The target is an acyl carrier protein from Actinocrinis sp., or possibly one domain of it: MNARMLTLAPEQREAALREWLVHRLARYLGRLDIDPLVPLAEYGIDSLVALNLYGDVEEELGLPVDVTVVLDYPTVAALAEHLSQQADDSRAQSGTIAPGGTPPRDGRNSERSRP

The starting design is a minibinder of 91 residues: EKEKEEEKEIDKLIEELLEFFKILLRFVHYRKNGHFPHGGPPIQRKLRRMPKELRKKLKKLQSNNPEAMEILKKKFKIKEKKMLKKLKKKQ

Structure prediction before any mutation:
Amino acid sequence: MNARMLTLAPEQREAALREWLVHRLARYLGRLDIDPLVPLAEYGIDSLVALNLYGDVEEELGLPVDVTVVLDYPTVAALAEHLSQQADDSRAQSGTIAPGGTPPRDGRNSERSRP
Amino acid sequence: EKEKEEEKEIDKLIEELLEFFKILLRFVHYRKNGHFPHGGPPIQRKLRRMPKELRKKLKKLQSNNPEAMEILKKKFKIKEKKMLKKLKKKQ
């Protein structure tokens, strides 16, 4: 389920996601020149490519994303940043959604109460 | 006959993709403007389920008939561009 890149520090994870996205999009488009800062619409991306990318993110990286994310983040760089932040949120939330009878191990709640 | 059956399957899948994309764009537009034309749960459920179903069909087509998949990609791109043009003139 989980890709190794999601366990990296945030900046390194963002860079790894950027590279992963570039390689994916290059395959979908048959091009080798995807620039993470160029809006994807300039590469002629249609909703079919967006659908494939969305599905690959969820299936290969294990990130539960809405399909709307591809439309909301129009560059590889913006999308990678969003996905990197989402990975942090998912890891934090999975530790707090346990049933009421099984509290977190250490003083995690106390830790969260300070900045 | 097989060619016609294949073409019908391609065209049917294209229409499903266009319908999904239309729903997606309307949802994003109304979300940004704070207006939903109808209730949230049914359309949000479609937006979760439809892309998974369509992706399954597309993967099957790619595996079974890569040439048909290439035809689909070309046709879809043209039809989607026309649909986007129609939707943009409302803005």

The structures and outcomes described here are a model's predictions, plausible but untested by experiment.

The site on the target is largely helical. It offers nonpolar side chains at L48, A50, L51, V67 and L71, an aromatic ring at Y54, and acidic groups at D46, D56, E58, E59, D66 and D72. The binder's first helix lies against target S47, L48, V67, T68 and L71, its second meets the stretch from N52 to E59, and its third reaches G44 to L48. Each step changes the parent sequence, meaning the best design so far, and position numbers in changes always refer to the binder.

## Step 1: positions 20 and 76

The changes are F to W at position 20 and F to A at position 76. In the first helix, F20 rests on target V67, while F76 in the third covers target D46, S47 and L48. Predicted affinity is higher, and this variant becomes the parent sequence.

W20 keeps target V67 and adds A50 and L51, whereas A76 makes no lasting contact. The larger ring may fill the nonpolar surface well enough to offset the loss of F76, though neither change is tested alone.

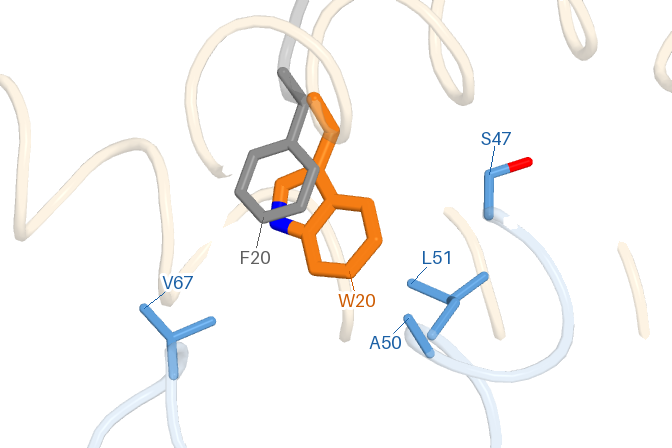
F to W at position 20, with the old side chain gray, the new one orange, and target S47, A50, L51 and V67 blue. These views use one predicted model apiece and draw its polar contacts as dashes; the text goes by what most predictions agree on, which may be fewer bonds.

## Step 2: positions 20 and 54

Next come W to Y at position 20 and L to F at position 54. W20 touches target A50, L51 and V67, and L54 meets the same L51 from the second helix. Computed binding goes down sharply, and the parent sequence stays.

The model cannot place this variant reliably. Tyrosine may cover the patch less well, or phenylalanine may crowd it.

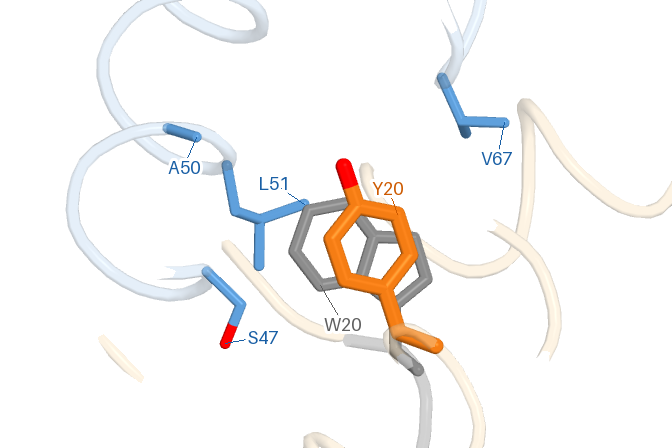
W to Y at position 20, beside target S47, A50, L51 and V67.

## Step 3: positions 24 and 55

This step pairs L to F at position 24 with R to K at position 55. L24 sits against target V67, T68 and L71. R55 lies over target L51 and G55, hydrogen bonds to N52, and forms salt bridges with D56 and E59. The pair is predicted to be strongly deleterious and is dropped.

No dependable binding geometry emerges. Lysine keeps the charge but lacks arginine's broad array of hydrogen bond donors, and a rigid ring may not fit at position 24.

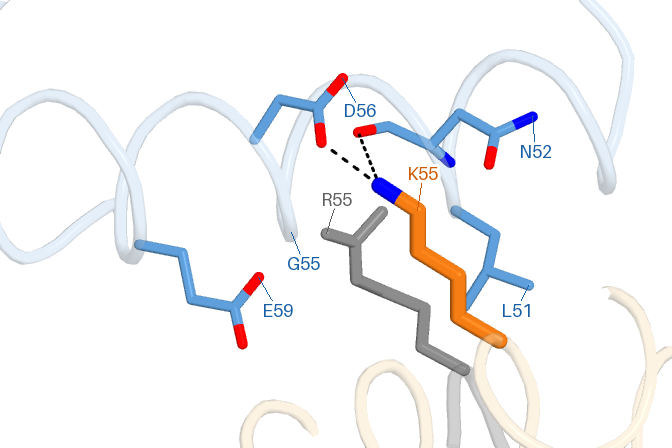
R to K at position 55, with target L51, N52, G55, D56 and E59.

## Step 4: positions 24 and 52

Here L to A at position 24 accompanies K to R at position 52. L24 contacts target V67, T68 and L71, while K52 only grazes target E58. Predicted affinity is far lower, so neither is kept.

The variant's placement is uncertain. The likelier cause is alanine, which would leave a gap where leucine buries nonpolar surface.

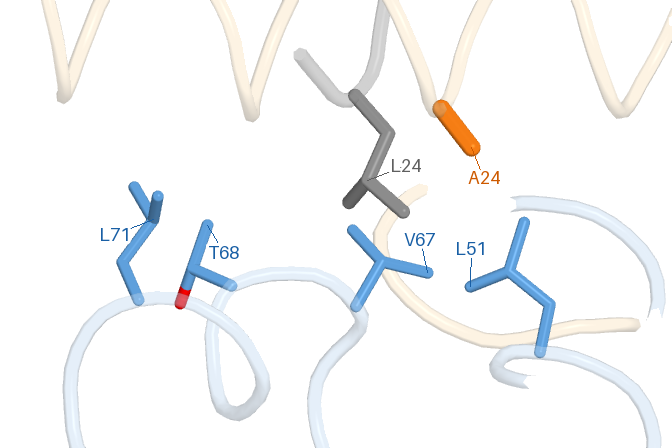
L to A at position 24, near target L51, V67, T68 and L71.

## Step 5: positions 17 and 58

The changes are L to H at position 17 and L to K at position 58. L17 leans on target S47, L48 and L51, and L58 brushes the same two leucines. The variant is far inferior by the score and is set aside.

Its contacts cannot be assigned with confidence. Burying polar or charged groups against leucines is probably costly, since they give up water without gaining partners.

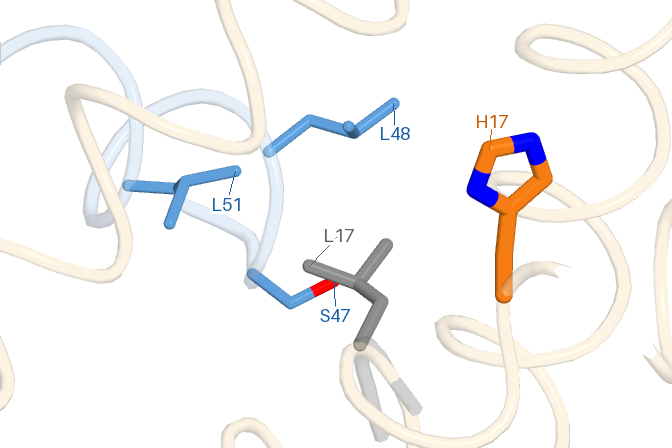
L to H at position 17, laid onto the earlier design's pose, with target S47, L48 and L51.

## Step 6: positions 28 and 55

V to D at position 28 is tried with R to F at position 55. V28 touches target T68 and L71, and R55 links target N52, D56 and E59. Together they are expected to reduce affinity greatly, and the parent sequence stands.

The model finds no convincing arrangement. Phenylalanine cannot form salt bridges, and aspartate brings negative charge to a nonpolar contact near target D72, so either could be responsible.

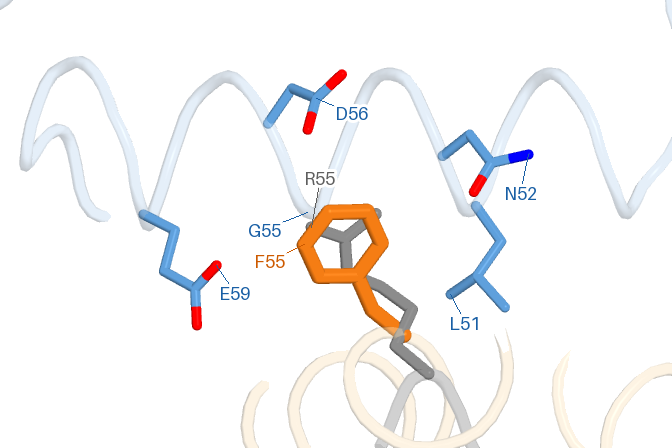
R to F at position 55, among target L51, N52, G55, D56 and E59.

## Step 7: positions 21 and 52

This step makes F to V at position 21 and K to R at position 52. F21 lies against target D46 and S47, and K52 just reaches target E58. Computed binding goes down, and both are discarded.

R52 gains a salt bridge to target E58, but V21 scarcely meets target S47, and binder W20 loses target A50. The lost ring packing seems to outweigh the new charge pair.

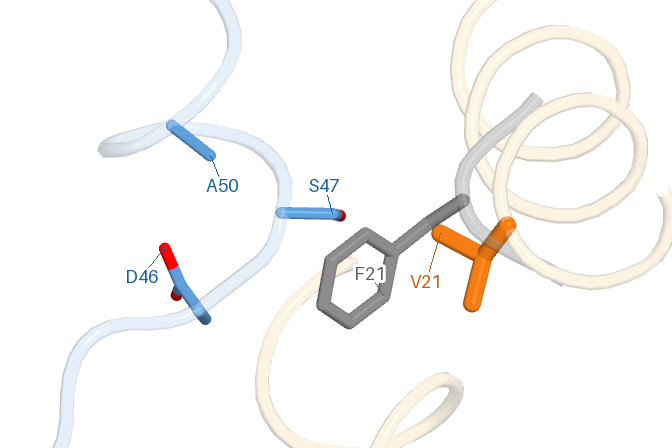
F to V at position 21, with target D46, S47 and A50.

## Step 8: positions 51 and 80

The changes are P to V at position 51 and E to H at position 80. P51 rests on target L51 and Y54. E80 hydrogen bonds to the side chain and backbone of target S47, close to the like charge of target D46. The pair is predicted to be beneficial, and both enter the parent sequence.

V51 and H80 keep those partners. Binder R48 gains a hydrogen bond to target Y54, binder F21 trades target D46 for L71, and binder Q44 reaches target D66, although binder W20 loses target V67. Removing proline may relax the second helix, and histidine may ease repulsion, but their shares are unresolved.

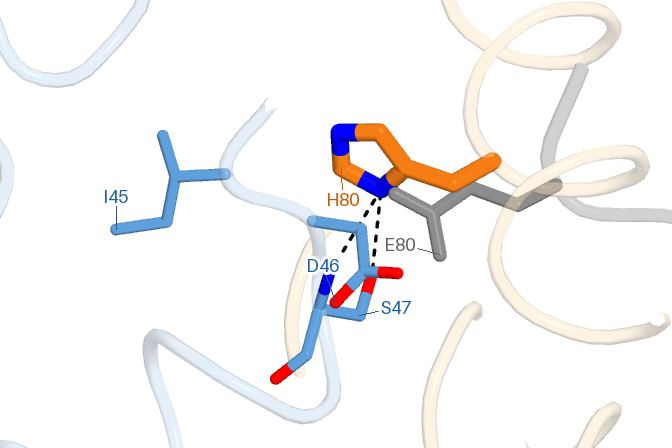
E to H at position 80, beside target I45, D46 and S47.

## Step 9: positions 27 and 48

F to R at position 27 comes with R to K at position 48. F27 touches target T68, and R48 hydrogen bonds to target Y54 and the backbone of V65. Predicted affinity is about the same, so the parent sequence is retained.

R27 still meets target T68. K48 keeps the backbone bond and lies along target Y54 and V67. Both replacements apparently do much the same job as the originals.

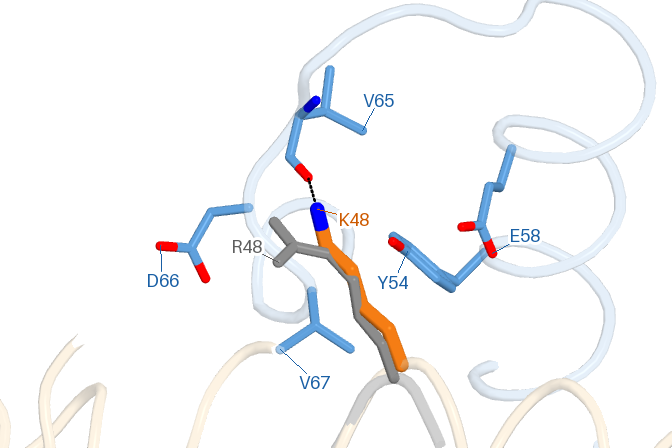
R to K at position 48, with target Y54, E58, V65, D66 and V67.

## Step 10: positions 21 and 58

Next are F to Y at position 21 and L to Q at position 58. F21 covers target S47, A50 and L71, and L58 touches target L48. The pair is predicted to be neutral and is not adopted.

Y21 preserves the ring's contacts, which valine did not, suggesting that aromatic bulk matters here. Q58 exchanges nonpolar contact for a hydrogen bond to target N52, perhaps an even trade.

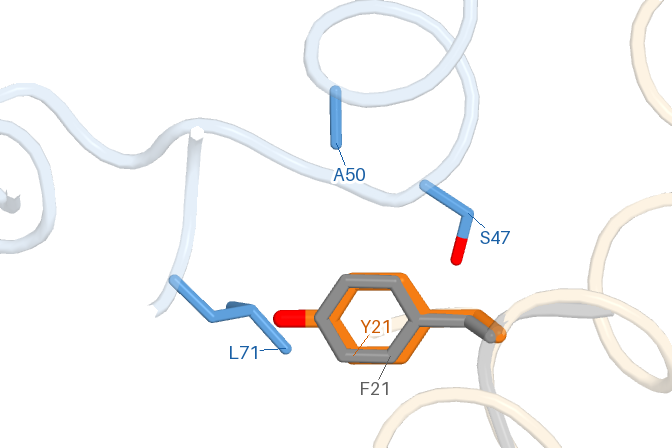
F to Y at position 21, against target S47, A50 and L71.

## Step 11: positions 27 and 58

This step combines F to R at position 27 with L to Q at position 58, where the old residues touch target T68 and L48 respectively. Computed binding holds about level, and the parent sequence stays.

R27 only skims target T68, and Q58 again bonds to target N52. Neither position appears to need a nonpolar side chain.

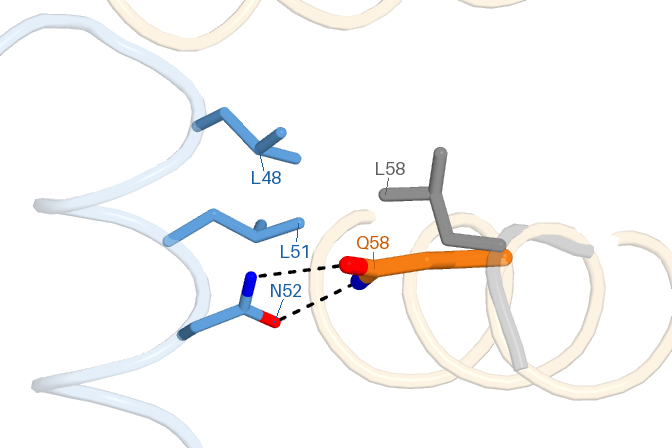
L to Q at position 58, near target L48, L51 and N52.

## Step 12: positions 17 and 80

L to I at position 17 is paired with H to E at position 80. L17 contacts target S47, L48 and L51, while H80 touches target D46 and hydrogen bonds to S47. The variant is comparable by the score and is not carried forward.

I17 touches only target S47. E80 keeps the hydrogen bonds despite the nearby like charge, and binder K77 regains a bond to the backbone of target G44. This cautions against crediting histidine alone for step 8.

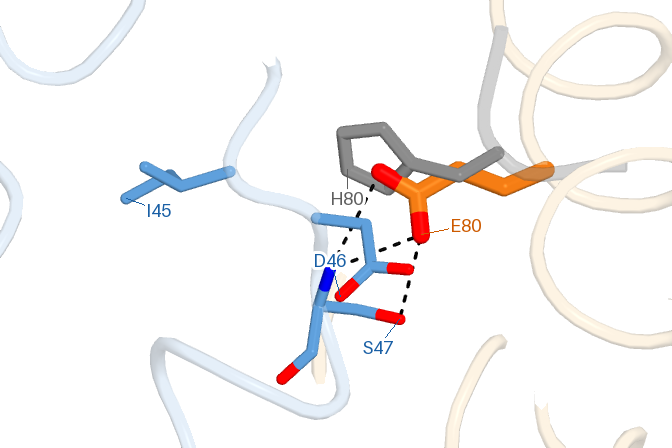
H to E at position 80, with target I45, D46 and S47.

## Step 13: positions 31 and 55

The change R to Y is made at both position 31 and position 55. R31 forms salt bridges with target D66 and D72 and a hydrogen bond with T68, while R55 engages target N52, D56 and E59. Predicted affinity is much lower, and both are dropped.

Y31 hydrogen bonds to target D72 and Y55 to target D56, but the arginines' salt bridges are gone. Neutral hydroxyls are probably poor substitutes for positive charge at these acidic patches.

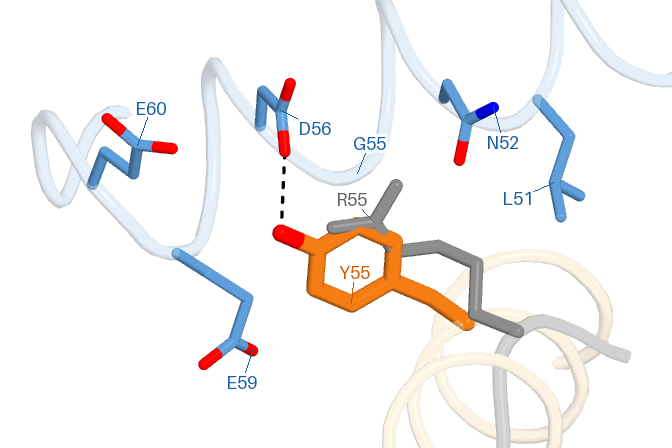
R to Y at position 55, with target L51, N52, G55, D56, E59 and E60.

## Step 14: positions 47 and 59

Here the changes are L to F at position 47 and K to R at position 59. L47 sits on target V67, and K59 pairs with target E59. They are expected to reduce affinity, so the parent sequence remains.

R59 keeps the salt bridge and F47 adds target Y54, but binder L24 loses target V67 and binder Q44 loses target D66. The ring may displace its neighbours, though the contacts give no clear explanation.

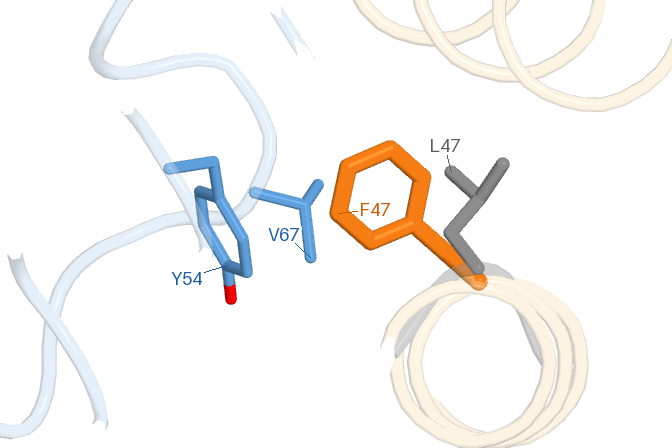
L to F at position 47, beside target Y54 and V67.

## Step 15: positions 44 and 54

Q to V at position 44 joins L to I at position 54. Q44 touches target D66, and L54 touches target L51. Computed binding is essentially unchanged, and neither is kept.

V44 has no stable partner, while I54 maintains the contact with target L51. The Q44 contact therefore looks dispensable.

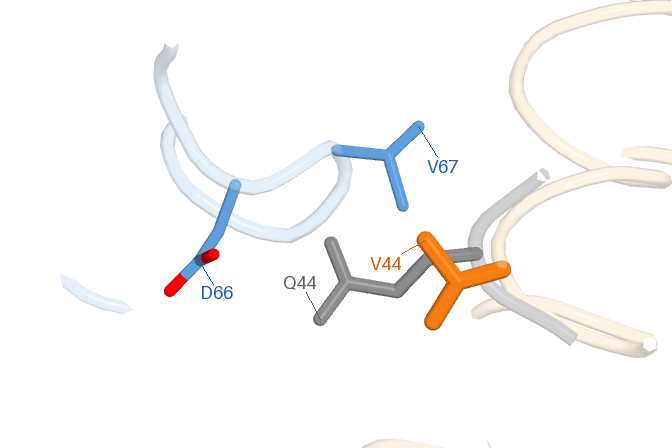
Q to V at position 44, near target D66 and V67.

## Step 16: positions 51 and 55

The changes are V to F at position 51 and R to Y at position 55. V51 rests on target L51 and Y54, and R55 bonds to target N52, D56 and E59. The pair is predicted to be highly deleterious and is discarded.

Both rings make broad contact, and Y55 hydrogen bonds to target D56, but the salt bridges from position 55 vanish. Added packing apparently cannot replace them, although F51 may share the blame.

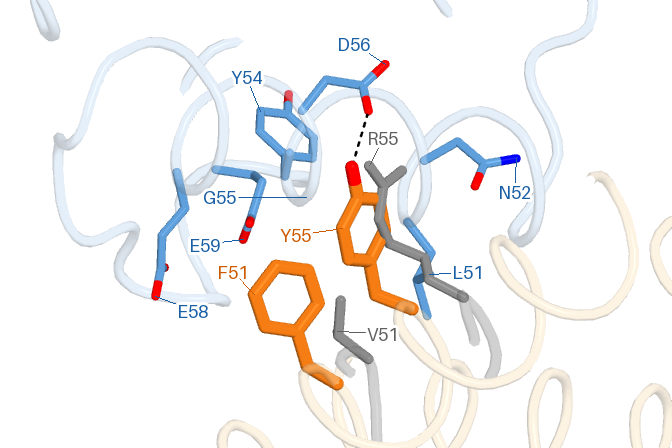
R to Y at position 55 and V to F at position 51, with target L51, N52, Y54, G55, D56, E58 and E59.

## Step 17: positions 73 and 77

In the third helix, K to Y at position 73 accompanies K to N at position 77. K73 lies on target L48, and K77 lightly brushes target G44 and D46. The outcome is predicted to be neutral, leaving the parent sequence in place.

Y73 still touches target L48, and N77 hydrogen bonds to target D46. That bond may merely replace one made with water.

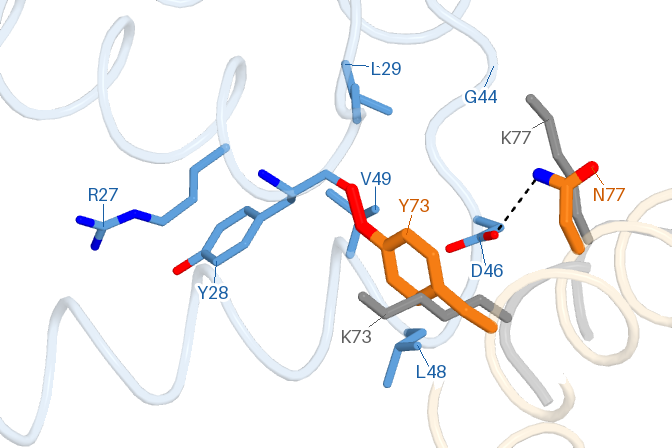
K to Y at position 73 and K to N at position 77, with target residues including G44, D46, L48 and V49.

## What the predictions favor

The best design overall comes from step 8: EKEKEEEKEIDKLIEELLEWFKILLRFVHYRKNGHFPHGGPPIQRKLRRMVKELRKKLKKLQSNNPEAMEILKKKAKIKHKKMLKKLKKKQ

It carries W20 and A76 from step 1, and V51 and H80 from step 8. Its predicted affinity is far higher than that of the start, and its interface is modelled with confidence.

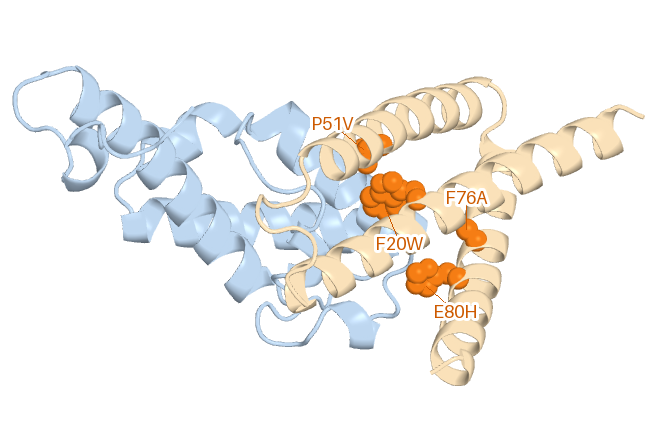
The final complex, with the target pale blue, the binder pale orange, and side chains that differ from the start as orange spheres.

Because changes come in pairs, the preferences of single positions are inferences. The predictions favor a closely fitted nonpolar core over target L48, A50, L51, V67 and L71. On the binder, that means tryptophan at 20, an aromatic ring at 21, leucine at 24, and aliphatic side chains at 17, 28, 47, 51 and 54.

Around this core they favor positive charge, above all binder R55 facing target N52, D56 and E59, and probably binder R31 facing target D66 and D72. Position 80 suits a side chain that hydrogen bonds to target S47. Binder positions 27, 44, 73 and 77 tolerate the replacements tried, as 48 does lysine and 58 glutamine.

The predictions argue against replacing binder R55, even with lysine, shrinking 20 or 21, resizing 24, adding rings at 47 or 54, and putting polar or charged groups at 17 or 28.